# Stepwise replacements in a nanobody against a Photobacterium protein

The target was a putative Se/S carrier protein-like domain-containing protein from Photobacterium.

Target sequence: MEDSVTYIITFNSSHQALKAESKLKKAALLPKLISSPRAISSKCGFCIALEKCDWPNMTDTLKQLNVEYTHLYTRKLLNGVKHYDQQD

Starting nanobody, numbered sequentially along the chain: QVQLVESGGGLVQAGGSLRLSCAASGSISSFKLSGWYRQAPGKERELVAAILSDGDTNYADSVKGRFTISRDNAKNTVYLQMNSLKPEDTAVYYCNFGRVVYGPPTYRIDRYWGKGTPVTVSS

Backbone model:
């Protein structure tokens, strides 16, 4: 039940973020364009969140979709506090 | 549920060509993700080529200009045309189909893999 995670994808530019959003939507994923969290250093003010994913290999999926991005994080809520772990 | 059968692999001399086929036992219309991966002995599996259901393609840098992926939904088949083969292309090639399945509160990708077809490129 609790295998789902939230992925946060970062970008170098808003253009890159919008292209990524379009490609993810084409694949029937549910990207949410969000303001970059303060805990994540990003050159772009926007990130993409993929909420509640039950996915074992997101890096491979992003390659398959030809999504250009800077970094991939997972976000977990531990005792009411958000924790971000860089995956790449 | 869906079974995938790769064919077309084998032994070929450098500079030669092979055409791989991946036939699905059922309709692939629900699968937006498809592609070919390869794995050489002692190496990690790597993406070779991907094709989305709308025809968009992506290739590994090492195969661009030499390999072409295509998809035929009517035949439930994905193809990989491999030209100008090099010894470093030697690997087992696997096809893959993927689709997003929504099961609130989460979602997942269903992935189906073939058993693999070996390709050996001799110098």
């Amino acid at each position: 039940m609790e295998d789902s995670v939230t992925y946060i994808i970062t970008f170098n530019s808003s253009h890159q973020a919008l292209k990524a959003e379009s490609k993810l939507k084409k694949a029937a994923l549910l990207p949410k364009l969000i303001s970059s969290p303060r805990a994540i250093s990003s050159k772009c003010g926007f990130c993409i969140a993929l909420e509640k994913c039950d996915w074992p290999n997101m890096t491979d999926t992003l390659k398959q979709l030809n999504v250009e991005y800077t970094h991939l994080y997972t976000r977990k809520l531990l005792n009411g506090v958000k924790h971000y772990d860089q995956q790449d | 549920q869906v079974q995938l059968v790769e064919s077309g692999g084998g032994l070929v001399q450098a500079g030669g060509s092979l055409r791989l086929s991946c036939a699905a036992s059922g309709s692939i219309s629900s699968f937006k993700l498809s592609g070919w991966y390869r794995q050489a002995p002692g190496k990690e599996r790597e993406l070779v080529a991907a094709i989305l259901s709308d025809g968009d393609t992506n290739y590994a840098d090492s195969v661009k200009g030499r390999f072409t992926i295509s998809r035929d939904n009517a035949k439930n088949t994905v193809y990989l045309q491999m030209n100008s083969l090099k010894p470093e292309d030697t690997a087992v090639y696997y096809c893959n189909f993927g689709r997003v399945v929504y099961g609130p509160p989460t979602y997942r990708i269903d992935r189906y893999w073939g058993k693999g077809t070996p390709v050996t490129v001799s110098s």

Every structure and binding outcome here is a prediction drawn from modeled interfaces, not a measurement.

## Step 1: N96E

With N96E, the complex was predicted to be far less stable. The binder's N96, in CDR3, had only grazed the target's Q64, and the charged variant found no reliable pose. So faint a contact did not explain the loss, and the starting design remained the incumbent.

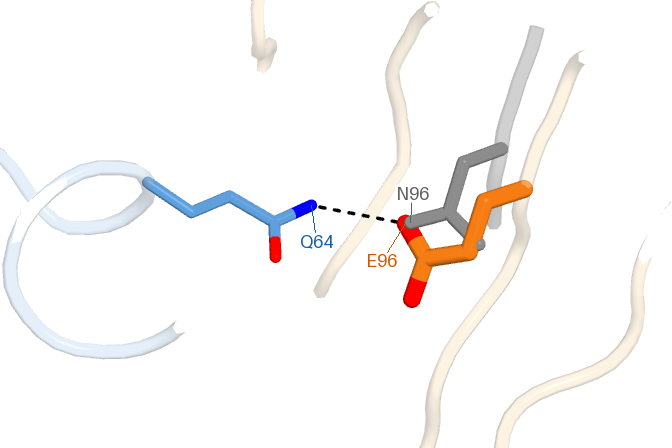
N96E beside the target's Q64, with the old side chain gray, the new one orange and target residues blue. Only one of the repeated predictions is pictured each time, with dashes for its possible hydrogen bonds; a bond that most other predictions lack is treated as absent in the text.

## Step 2: N58D

N58D sent the predicted affinity sharply down. In CDR2, N58 had hydrogen-bonded to the backbone of the target's K63 and rested against N66; the variant could not be placed with confidence. Asparagine can donate a hydrogen bond to a backbone carbonyl and aspartate ordinarily cannot, which may explain the difference.

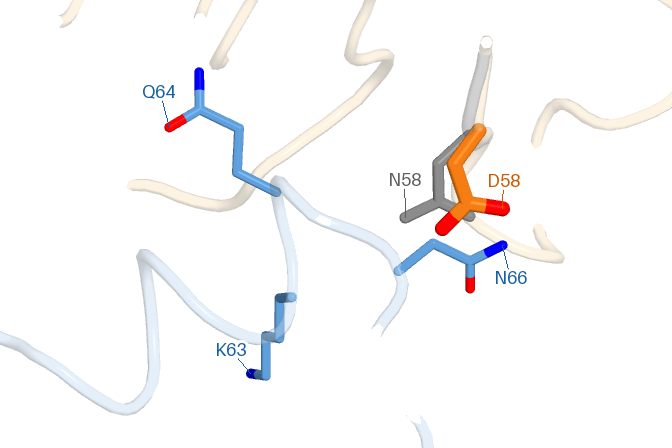
N58D, overlaid on the earlier pose, with the target's K63, Q64 and N66.

## Step 3: V100E

With V100E installed, the nanobody was modeled as a far inferior binder, without a dependable pose. V100, in CDR3, had lain against the target's A28 and L29. These nonpolar side chains probably offered a carboxylate nothing in exchange for the water it would shed.

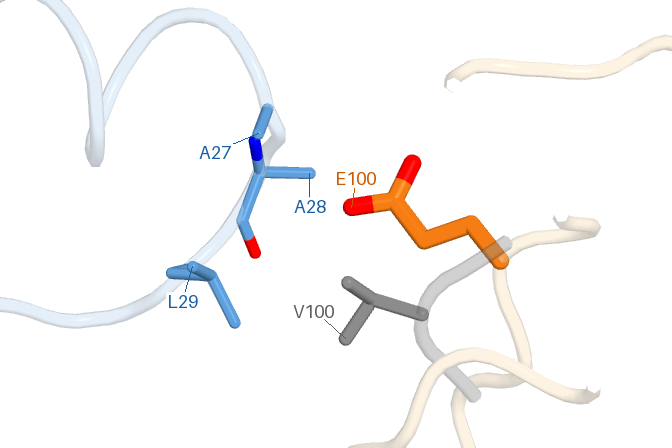
V100E, overlaid on the earlier pose, with the target's A27, A28 and L29.

## Step 4: K32Q/G35A/A50Y

The K32Q/G35A/A50Y variant's affinity was estimated to be far below the incumbent's, and its placement was uncertain. In CDR1, K32 had leaned on the target's A27 and A28, while G35 skimmed Q64. A50, in CDR2, had also met Q64. Enlarging both small residues may have crowded that glutamine, but no replacement could be blamed individually.

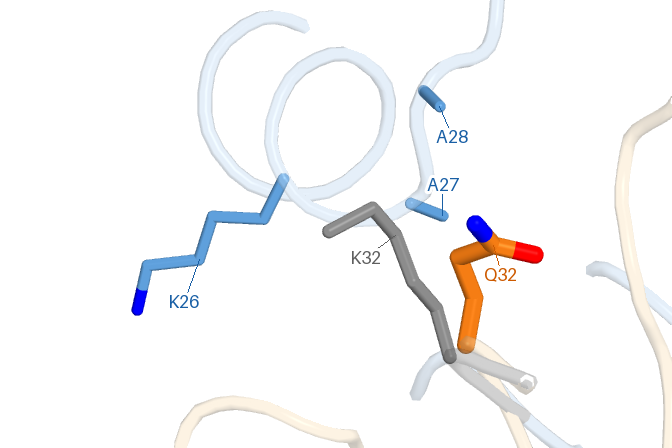
K32Q, overlaid on the earlier pose, with the target's K26, A27 and A28.

## Step 5: N96Y

N96Y gave a complex predicted to be less stable, though the drop was smaller than with glutamate. Again, a light touch on the target's Q64 gave way to an unresolved pose. The aromatic ring may have been too bulky here.

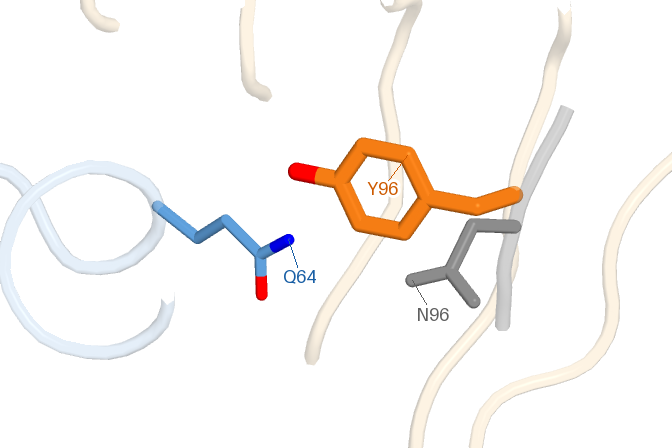
N96Y beside the target's Q64.

## Step 6: L52V/D54N/R111T

For L52V/D54N/R111T, computed affinity fell steeply and no convincing pose emerged. In CDR2, the binder's L52 had packed against the target's L65, and the binder's D54 had formed a salt bridge with K26. R111, in CDR3, had hydrogen-bonded to the target's T61 and Q64. Shortening two side chains and neutralizing the aspartate plausibly weakened all these contacts at once.

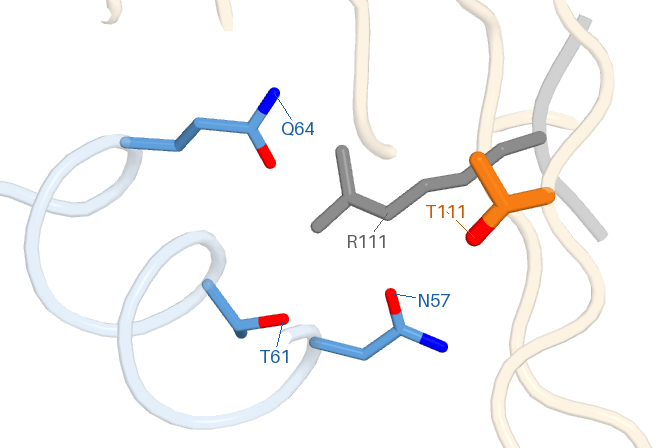
R111T with the target's N57, T61 and Q64.

## Step 7: K32R/N58D/P105R

Carrying K32R/N58D/P105R, the design was expected to bind far more poorly and could not be reliably positioned. K32R kept the positive charge near the target's A27 and A28, and P105R replaced a CDR3 proline that hardly reached K52. N58D had been damaging alone, so it could account for the result without either arginine.

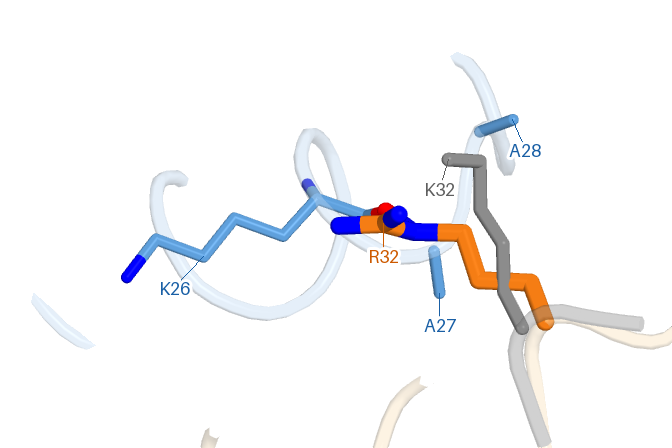
K32R with the target's K26, A27 and A28.

## Step 8: K32Y

The K32Y variant's affinity was estimated to be higher than the incumbent's. Lysine had touched the target's A27 and A28, whereas tyrosine lay against K26, A27 and L65, perhaps because a broad ring could span their nonpolar parts.

Elsewhere, the binder's L33 gained contact with the target's Q64 and R111 formed a salt bridge with D60, although Y102 lost its hydrogen bond to the A28 backbone. The gain may therefore have been partly indirect. K32Y was carried forward.

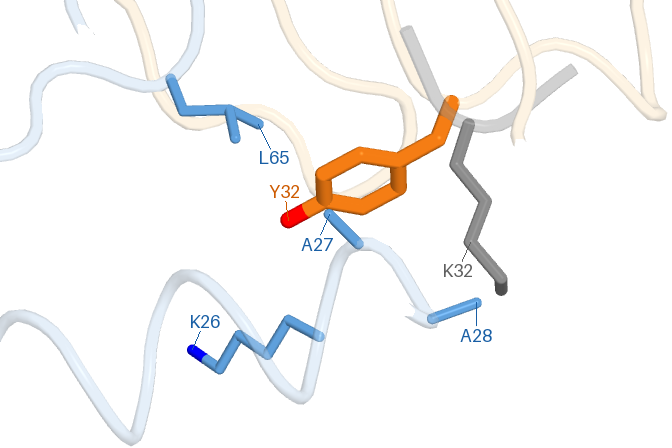
K32Y with the target's K26, A27, A28 and L65.

## Step 9: I109Q

Adding I109Q was predicted to make the complex more stable. In CDR3, isoleucine had packed against the target's W55 and T61. Glutamine kept the W55 contact and hydrogen-bonded to T61, so it seemed well matched to a spot offering both an aromatic ring and a hydroxyl.

The binder's V100 also reached W55, while hydrogen bonds from N96 to the target's Q64 and from R111 to T61 disappeared. The incumbent now carried K32Y/I109Q.

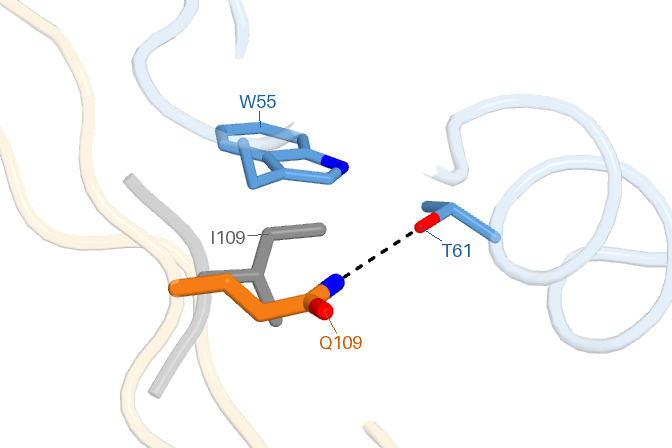
I109Q with the target's W55 and T61.

## Step 10: L52I/V100A/P105R

With L52I/V100A/P105R, the nanobody was modeled as an inferior binder. L52 had sat against the target's L65, but isoleucine merely brushed L65 and Q64. A100 kept the target's W55 and exchanged L29 for A28. R105, like proline, scarcely met K52, although the binder's Y107 gained packing there. Looser nonpolar contact was a plausible cause, but none of these replacements was tested alone.

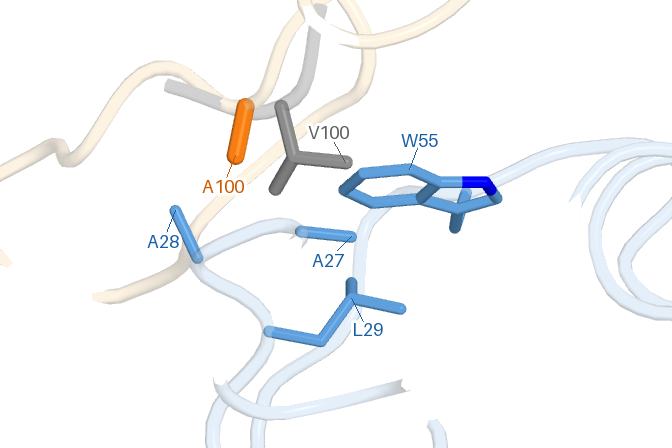
V100A with the target's A27, A28, L29 and W55.

## Step 11: D56Y/V100T/R108Y

D56Y/V100T/R108Y lowered the predicted affinity drastically and left the pose unsettled. The binder's D56, in CDR2, had been only loosely near the target's K23, L65 and N66, as had R108, in CDR3, near the target's D54 and W55. V100 had made firmer contact with L29 and W55. A hydroxyl there may have been unwelcome, though either new tyrosine could also have interfered.

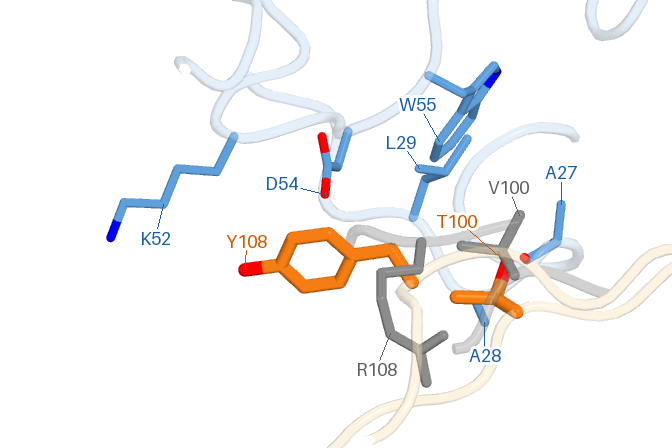
V100T and R108Y, overlaid on the earlier pose, with the target's A27, A28, L29, K52, D54 and W55.

## Step 12: L52N/D56S/Q109K

The L52N/D56S/Q109K variant's affinity was estimated to be far lower than the incumbent's, with no trustworthy pose. L52N put a polar group where leucine had met the target's L65, and D56S removed a peripheral charge. Q109K replaced the neutral amide that had bonded to the target's T61 beside W55. The first and last looked the likelier causes, but their effects could not be separated.

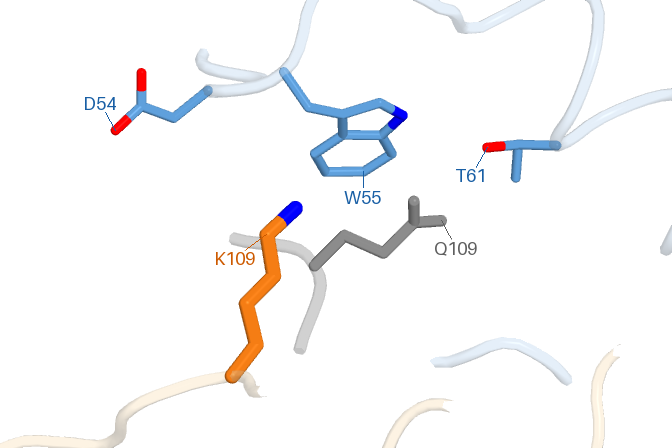
Q109K, overlaid on the earlier pose, with the target's D54, W55 and T61.

## Step 13: D110E

With D110E, the modeled complex was less stable. Neither side chain at this CDR3 position made lasting contact with the target, and the binder's N96 even regained its hydrogen bond to Q64. The contacts did not explain the decline; an effect on loop shape was one possibility.

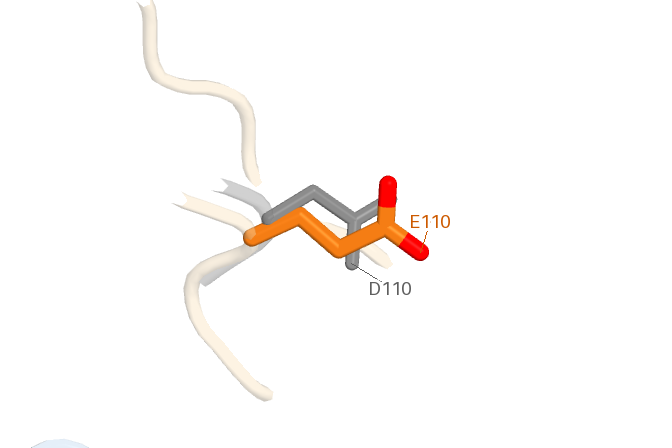
D110E, with no target residue near enough to be drawn.

## Step 14: Q109T

Q109T brought a large fall in computed affinity. Threonine lost the hydrogen bond to the target's T61 and only grazed W55. The binder's framework residue Y37 also lost its packing on D60, while N96 regained its bond to Q64. Because both isoleucine and glutamine had reached W55 and T61, threonine was probably too short: polarity alone was not enough.

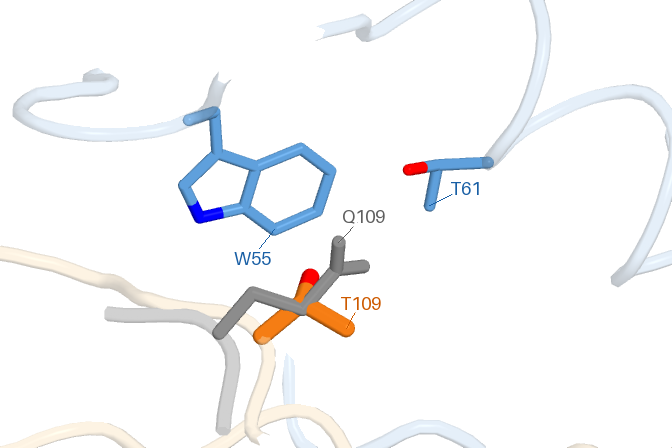
Q109T with the target's W55 and T61.

## Step 15: N58D

With N58D installed, this time alongside K32Y/I109Q, the design was again predicted to be a much weaker binder and lacked a credible pose. Asparagine had still been bonding to the target's K63 backbone and touching N66. The same result in a second background strengthened the case for a hydrogen-bond donor here.

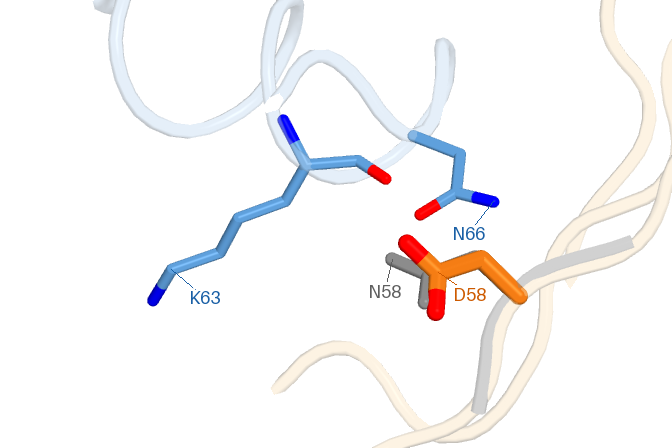
N58D, overlaid on the earlier pose, with the target's K63 and N66.

## Step 16: T106R

The T106R variant's affinity was estimated to be below the incumbent's. In CDR3, threonine had nestled against the target's S4, K52 and D54. Arginine kept K52 and formed a salt bridge with that aspartate, but it lost S4, and the neighboring Y107 lost its backbone hydrogen bond to the target's D54. An exposed ion pair apparently did not repay the disrupted fit.

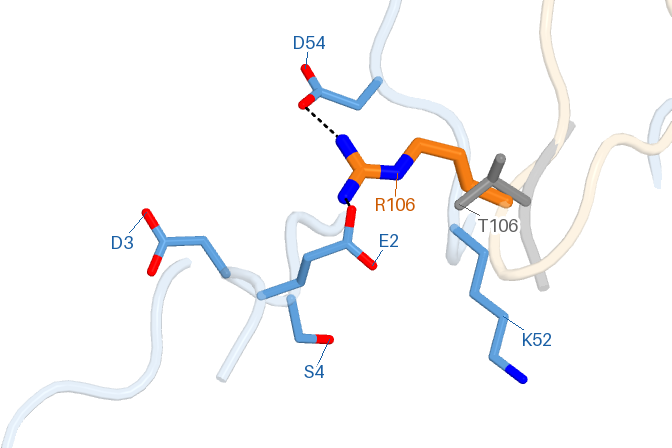
T106R with the target's E2, D3, S4, K52 and D54.

## Step 17: Y32K/N96E/P105Y

Y32K/N96E/P105Y was predicted to give a more stable complex, and it became the incumbent. The restored K32 kept the target's A27 but gave up K26 and L65. E96 turned a faint contact with Q64 into a hydrogen bond, while Y105 stayed as marginal to K52 as proline had been. Elsewhere, the binder's L52 gained packing on K26 and A27, Y107 bonded to the L30 backbone, and V100 lost L29.

No single replacement could take the credit. N96E alone had been strongly unfavorable in the starting design, and Y32K undid an earlier gain, so these effects evidently depended on the surrounding sequence.

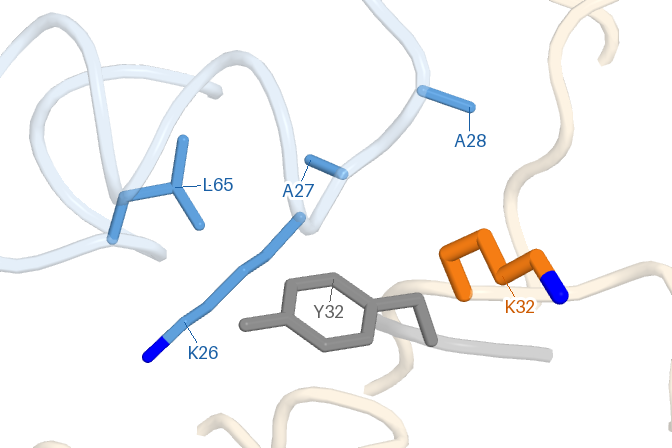
Y32K with the target's K26, A27, A28 and L65.

## The final design

The best design overall differed from the start by N96E/P105Y/I109Q. It was predicted to bind far better, with a confidently modeled interface.

Final sequence: QVQLVESGGGLVQAGGSLRLSCAASGSISSFKLSGWYRQAPGKERELVAAILSDGDTNYADSVKGRFTISRDNAKNTVYLQMNSLKPEDTAVYYCEFGRVVYGPYTYRQDRYWGKGTPVTVSS

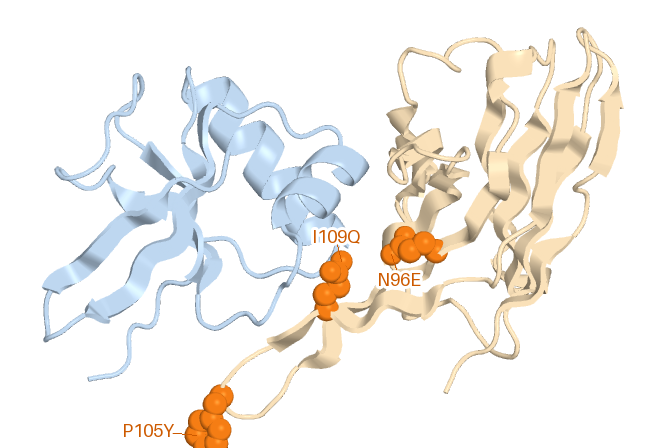
The whole final complex, with the target pale blue, the binder pale orange and side chains that differ from the start as orange spheres.

## What this target wants from a binder

The predictions favored a mix of nonpolar packing and well-placed hydrogen bonds. The clearest preferences were asparagine at binder position 58, against the target's K63 backbone, and glutamine at 109, reaching both W55 and T61. Valine at 100 suited the nonpolar surface around A28 and W55. A compact threonine at 106 accompanied Y107's backbone bonds to the target's K52 and D54.

Other contacts in the final model were supported only by combined replacements or went untested. The binder's L33, L47, A50 and L52 covered the target's K63 to L65 stretch, and Y102 and Y107 lay against L30. Y37 hydrogen-bonded to D60 and Q64, while salt bridges joined the binder's D54 to K26 and R111 to D60. Position 32 accepted lysine or tyrosine, and glutamate at 96 was favored only in combination.

The predictions argued against acidic residues at 58 and 100, threonine at 109, arginine at 106, tyrosine at 96 and glutamate at 110. They favored preserving backbone hydrogen bonds and snug packing over adding an isolated salt bridge.